Reshaping a minibinder for a Roadblock/LC7 protein

The target, a Roadblock/LC7 domain-containing protein from Hymenobacter: MSAATSQPEKVIQLIKAELPGLRVVAAIDVASGKCLASYCRPRAPAAEWVAEHHATTVRQQQLALQAWPGRPEQLTDMLIPMRRHLHLLRVARKGEWFVYLAVKADELSLALAREVLRMAMKRAGC

The starting minibinder, 64 residues long: MLTIEQVKELVKEALEINFIILLQTNGLTIESVNFIINYGDDLVLIIRVSKDGSMEVEVKEKKR

A model of the two together, with the target as the first chain:
Amino acid sequence: MSAATSQPEKVIQLIKAELPGLRVVAAIDVASGKCLASYCRPRAPAAEWVAEHHATTVRQQQLALQAWPGRPEQLTDMLIPMRRHLHLLRVARKGEWFVYLAVKADELSLALAREVLRMAMKRAGC
Amino acid sequence: MLTIEQVKELVKEALEINFIILLQTNGLTIESVNFIINYGDDLVLIIRVSKDGSMEVEVKEKKR
Repeated sequence: MSAATSQPEKVIQLIKAELPGLRVVAAIDVASGKCLASYCRPRAPAAEWVAEHHATTVRQQQLALQAWPGRPEQLTDMLIPMRRHLHLLRVARKGEWFVYLAVKADELSLALAREVLRMAMKRAGC
Repeated sequence: MLTIEQVKELVKEALEINFIILLQTNGLTIESVNFIINYGDDLVLIIRVSKDGSMEVEVKEKKR
């Protein structure tokens, strides 16, 4: 990896290497909804459009959690297993950005997909 | 001070804004779906969304 590779780009490259059934992966700024880095298969929805919708969800979940009495309020991840695809997102440790991905459900279990995402972010230092 | 039940309602409201658009626009069809939301190591919310859009929240907590 060159010294110019950002944490978002590194995470995306690690996930691409591990998930051949990957449809889309995007690193997304929570506050702005801007896509920091992405990869989409041909005919997949544009990563920027996906980014804005998921960022809205993340922001609203984090706001709701601030009201939770006496509990840690950091959103860690969200898992959305669907019939044909697994959708996952995971928030970076500082909470400023997150990674969203969608992968074919017949490629791996939800638990393994979650671990691939967790490890990719850990290896990228986030 | 909010109760846990009030926080559950806030979580459900936060999901409603994007539910149908999220499901349709990521190549999803409208179907019943579960959202599994993890907060740290100790708190898990499971939001079960029925085809009619109704949502139920299950809270799982783990003591440290």

The binder's first strand pairs with the target backbone from Q74 to L79, while its two helices lie against the target's largely helical surface from W49 to W68. All structures here are computed, and every statement about binding rests on a prediction of the interface rather than a measurement. Each round mutates the baseline, the best binder so far.

What follows from L to I at position 22, F to E at position 35 and G to K at position 40? The variant is predicted to bind far more weakly and cannot be placed reliably. Binder strand residue F35 originally covers target M78 and I80, where burying a charge is probably costly.

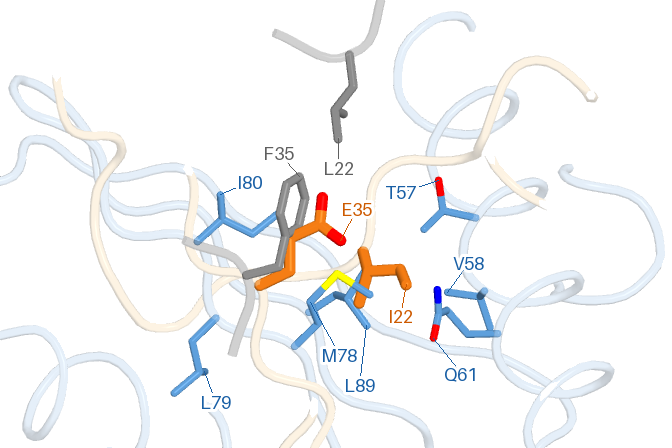
L to I at position 22 and F to E at position 35 near target M78 and I80, with old side chains gray, new ones orange and target residues blue. These views use one predicted model apiece and draw its polar contacts as dashes; the description keeps to bonds found in a majority of the models.

How about N to S at position 18, I to F at position 36 and D to Q at position 42? These mutations are predicted to be neutral. Serine preserves the second helix's hydrogen bond to target T57. Phenylalanine keeps the strand paired with target L79 and also reaches P81, without net gain.

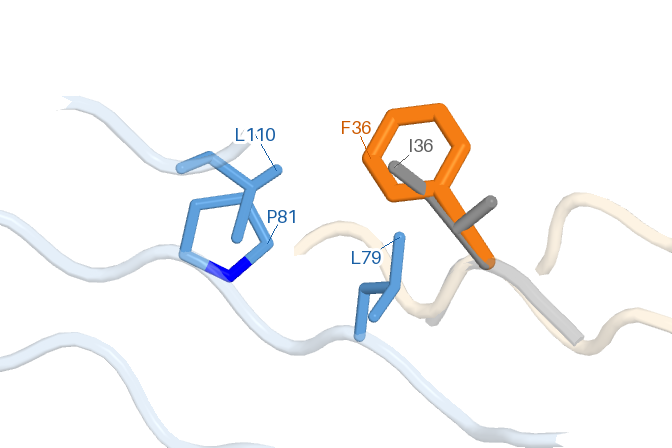
I to F at position 36 beside target L79 and P81.

Does affinity change with N to L at position 34, L to V at position 45 and E to R at position 61? The set is expected to reduce affinity. The binder sits differently, with strand residues L34 and V45 meeting target L79 and W68 respectively. These added contacts do not explain the decline.

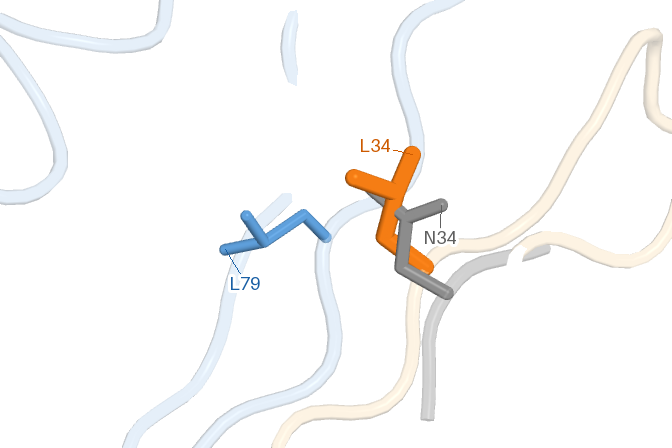
N to L at position 34 beside target L79.

What of N to W at position 38, K to D at position 62 and R to Y at position 64? The modelled interaction gets much weaker, with no dependable arrangement. The original tail residues have no lasting contacts, so suspicion falls on replacing binder N38, which hydrogen-bonds to target D77.

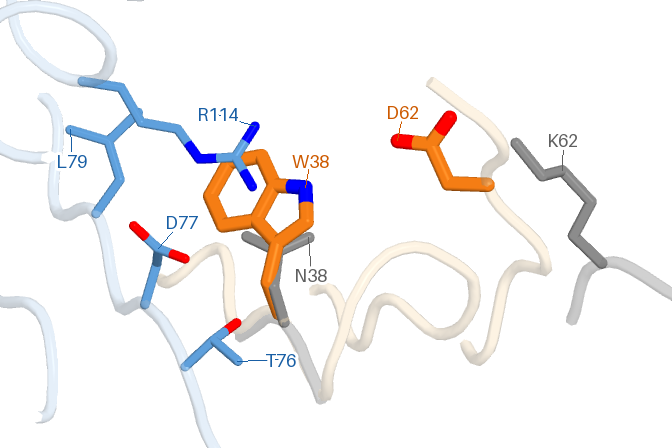
N to W at position 38 and K to D at position 62, with target D77 and R114.

And N to Y at position 38, Y to N at position 39 and L to F at position 45? Predicted affinity hardly moves. Binder Y38 retains the backbone pairing and lies against target D77, L79 and R114, so a ring can fit here. Binder F45 picks up target L65 as position 39 releases it, possibly compensating.

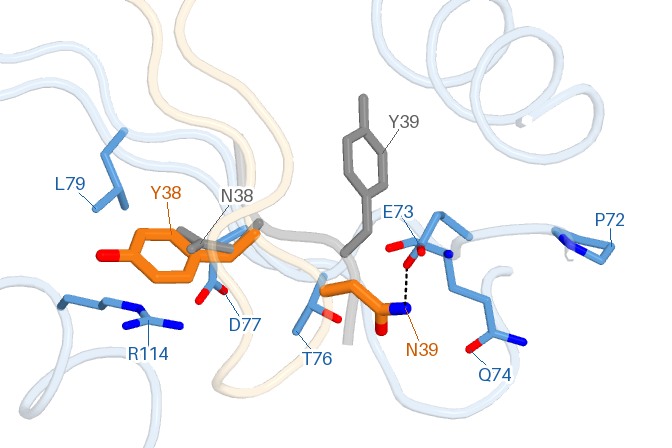
N to Y at position 38 and Y to N at position 39 near target E73, D77 and R114.

What comes of T to Y at position 25, N to V at position 34 and K to Y at position 62? This is expected to be a far weaker binder, and its placement is uncertain. None of the replaced residues does more than graze the target, so their contacts offer little explanation.

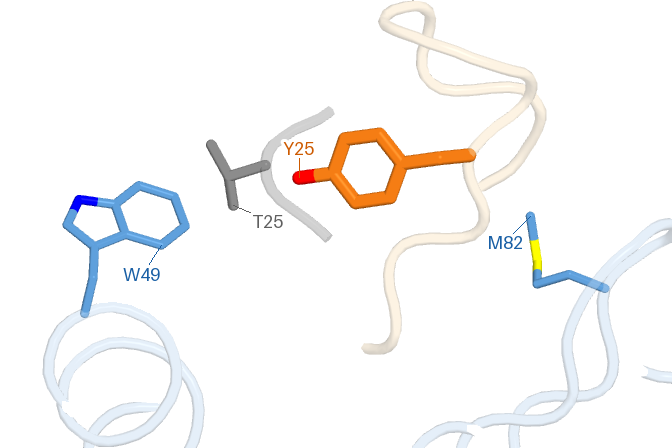
T to Y at position 25 near target W49 and M82.

How do A to I at position 14, N to F at position 26 and L to E at position 43 fare? They are predicted to be strongly deleterious. Binder F26 reaches target H87, but the second strand's position 43 leaves target W68 and the binder shifts. Glutamate is probably a poor partner for that aromatic ring.

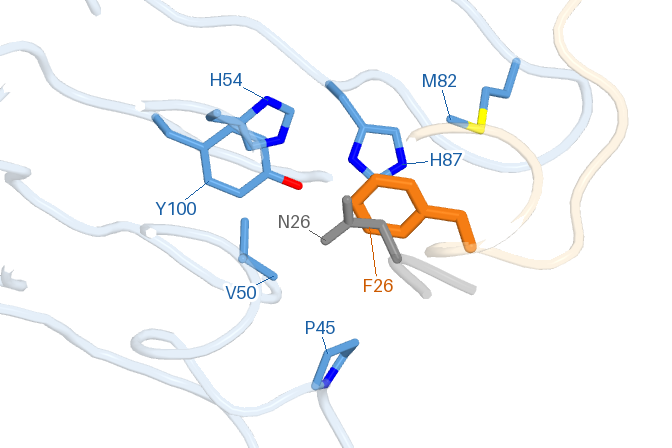
N to F at position 26 near target H87.

What happens with A to E at position 14, L to Y at position 15 and E to N at position 31? Much weaker binding is predicted, with no trustworthy placement. Binder A14 originally tucks the first helix against target Q60, and loop residue E31 meets target M82. Crowding or loss of that loop contact could contribute.

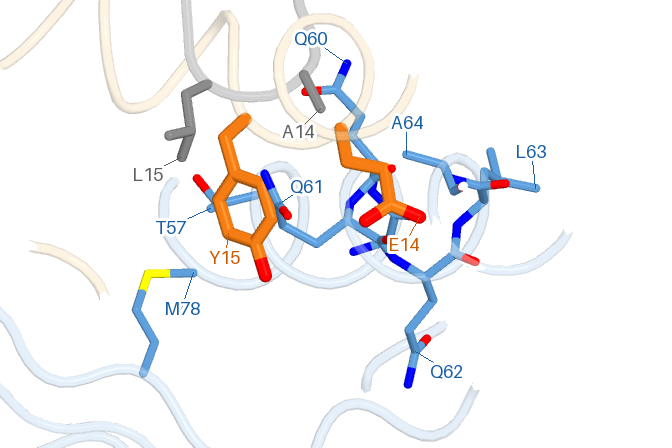
A to E at position 14 and L to Y at position 15 near target Q60 and Q61.

What about N to L at position 26, I to V at position 30 and F to V at position 35? The variant is predicted to bind more tightly and becomes the baseline. In the binder's second helix, L26 rests on target H87, which asparagine only brushed. Binder V35 still covers target M78 and I80, while position 30 has no steady partner. Added nonpolar contact plausibly helps, though no mutation is tested alone.

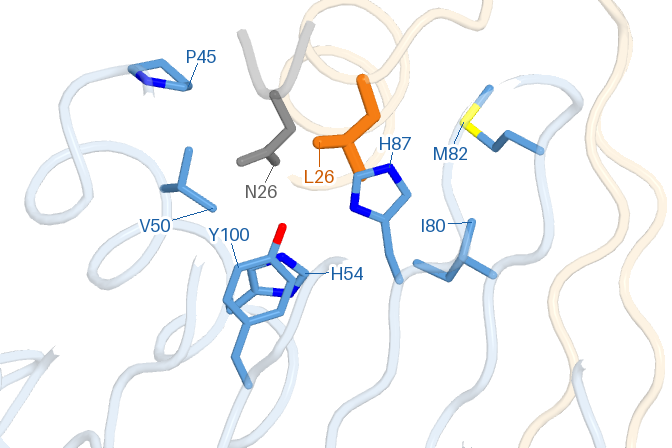
N to L at position 26 near target P45 and H87.

Where do A to I at position 14, L to S at position 23 and I to V at position 37 lead? The modelled interaction gets far weaker. The binder shifts, position 23 loses target I80, and position 37 trades target M78 for L65. The smaller side chains may leave the target's hydrophobic strand poorly covered.

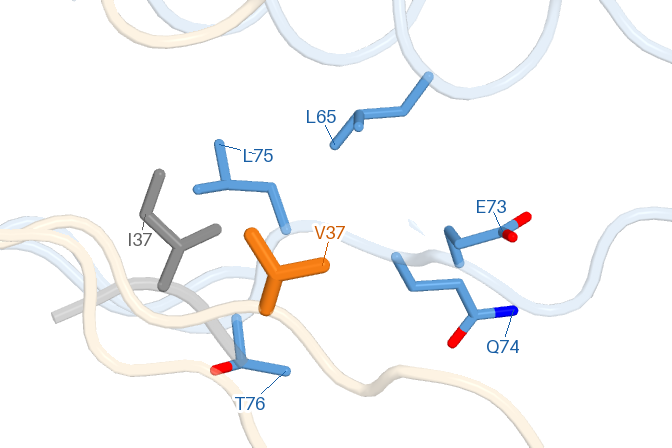
I to V at position 37 near target L65 and L75.

Do V to I at position 7, L to V at position 26 and G to E at position 27 matter? Expected affinity is about the same, so the baseline stays. Binder E27 gains hydrogen bonds to target R84, H85 and H87, while the shorter valine withdraws from H87. These effects may cancel.

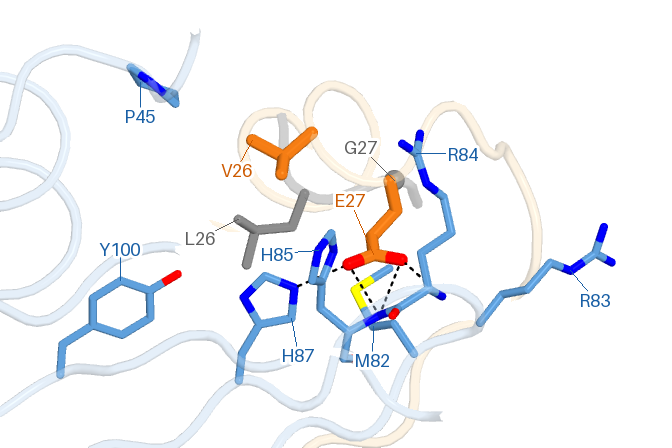
L to V at position 26 and G to E at position 27 near target R84, H85 and H87.

What results from E to M at position 16, L to K at position 43 and K to E at position 63? They are expected to reduce affinity sharply. Of the replaced residues, only binder L43 has steady contacts, with target W68 and P72. Lysine loses both and the binder moves, suggesting that neither charge suits this position.

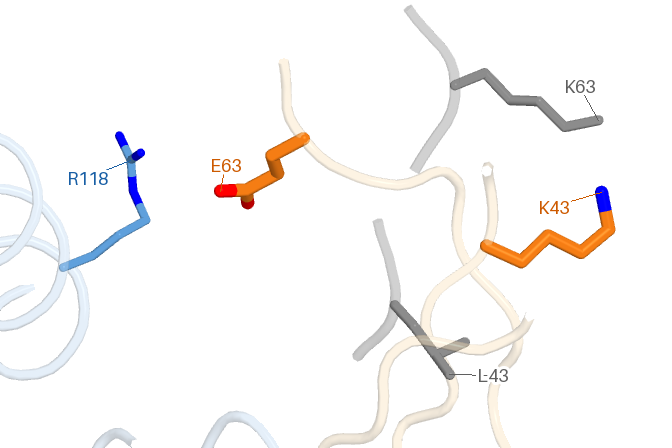
L to K at position 43 and K to E at position 63, with target R118.

How does the binder take N to H at position 18, E to A at position 31 and V to H at position 33? It is predicted to bind more weakly. Position 18 exchanges hydrogen bonds with target H53 and T57 for one with Q60, and the loop alanine gives up target M82 and R83. Either loss could matter.

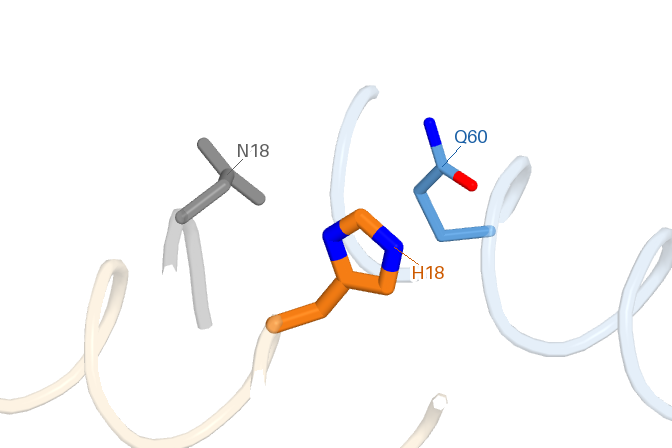
N to H at position 18 beside target Q60.

And L to I at position 2, I to A at position 21 and L to Q at position 22? A far weaker binder is expected, without a reliable docked structure. Binder I21 and L22 normally hold the second helix against target W49, H53 and H54, so removing their hydrophobic surface is a plausible cause.

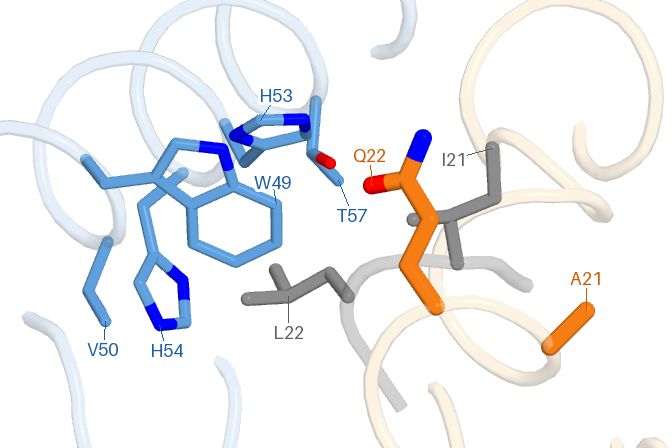
I to A at position 21 and L to Q at position 22 near target W49, H53 and H54.

What do E to D at position 16, I to L at position 37 and Y to T at position 39 bring? They are expected to enhance affinity, and all enter the baseline. On the first strand, binder L37 keeps target M78 and adds Q61 and L75. Binder T39 retains target L65 and hydrogen-bonds to E73 instead of Q61, while the loop aspartate only skims the target. A closer strand fit may explain the joint gain.

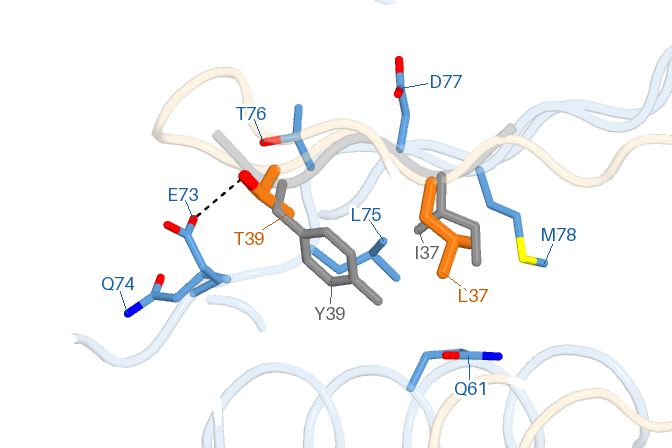
I to L at position 37 and Y to T at position 39 near target Q61, E73, L75 and M78.

What is the effect of I to T at position 36, N to D at position 38 and L to F at position 43? The combination is predicted to be deleterious. Positions 36 and 43 keep their partners. Binder D38 forms a salt bridge with target R114 but sits beside target D77, and repulsion between the acids may outweigh that gain.

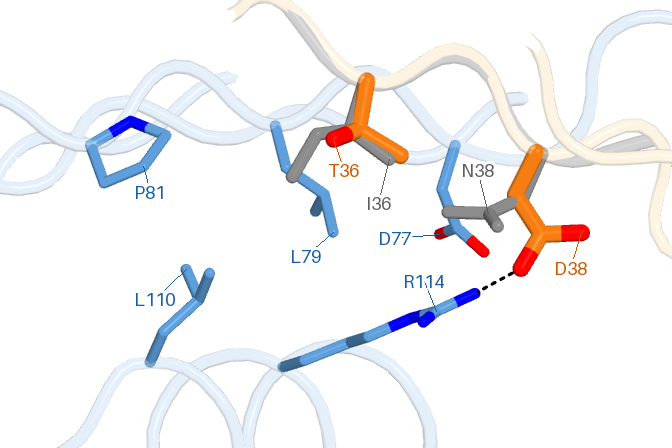
I to T at position 36 and N to D at position 38 near target D77, L79 and R114.

How about L to S at position 10, L to M at position 26 and L to H at position 37? The modelled interaction gets much weaker. Serine loosens the first helix's contact with target A64, and methionine trades target P45 for H87. Binder H37 hydrogen-bonds to target Q61, but its polar ring may suit target L75 and M78 poorly.

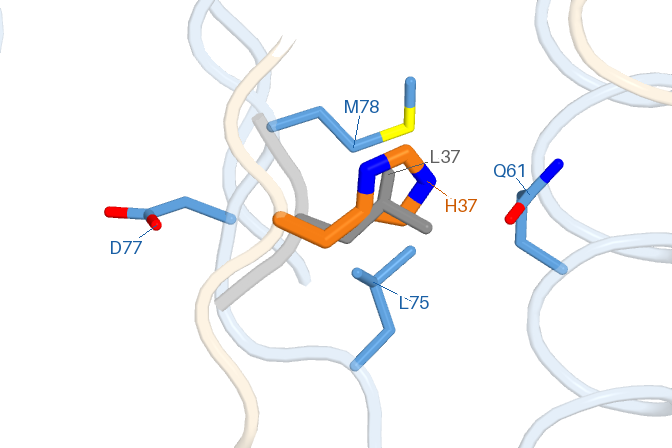
L to H at position 37 near target Q61, L75 and M78.

What follows from V to L at position 11, L to V at position 15 and V to A at position 35? Predicted binding is far weaker, and no convincing complex emerges. Alanine may be too short to cover target M78 and I80, though a larger residue at position 11 could also crowd target Q61.

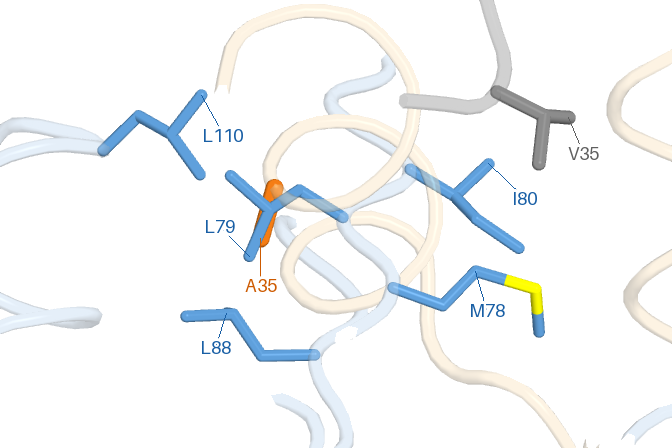
V to A at position 35 near target M78 and I80.

How do L to D at position 22, L to Q at position 26 and L to Q at position 45 play out? They are expected to reduce affinity greatly, leaving the placement unresolved. These leucines touch target W49, P45 and L65 respectively, nonpolar surfaces that polar replacements probably match poorly.

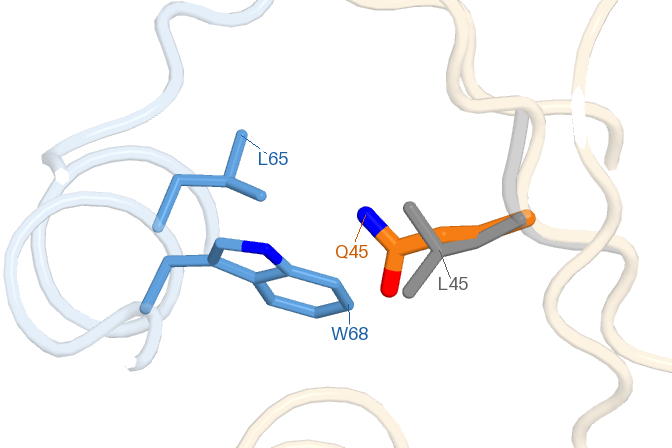
L to Q at position 45 near target L65 and W68.

The best design combines the mutations of rounds 9 and 15 and, with a confidently modelled interface, is predicted to bind far more tightly than the start: MLTIEQVKELVKEALDINFIILLQTLGLTVESVNVILNTGDDLVLIIRVSKDGSMEVEVKEKKR

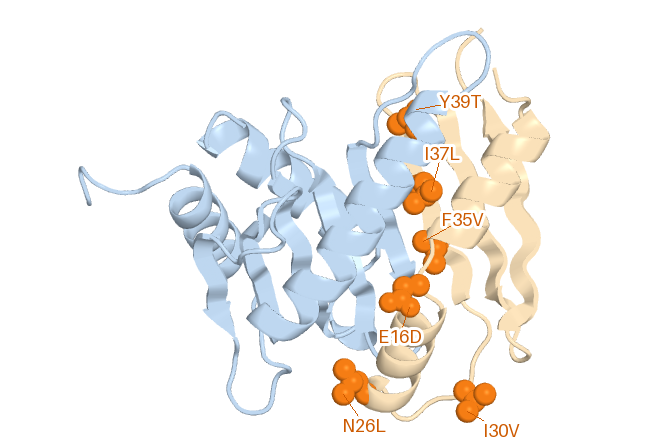
The final complex, with the target pale blue, the binder pale orange and side chains that differ from the start as orange spheres.

The predictions favor a binder strand that pairs with the target backbone through positions 36, 38 and 40, with hydrophobic support alongside. Binder V35 covers target M78 and I80, and binder L37 fits against target Q61, L75 and M78. Asparagine at position 38 and threonine at 39 supply hydrogen bonds to target D77 and E73.

Around that strand, they favor nonpolar side chains: binder I4, V7 and L43 on target W68, binder L45 on target L65, and binder F19, L22, L23 and L26 across target P45, W49, M82 and H87. They disfavor charge at positions 35 and 43, an acid at 38, polar residues at 22, 23 and 37, and alanine at 21 or 35. Because mutations always arrive in groups, each of these preferences remains an inference.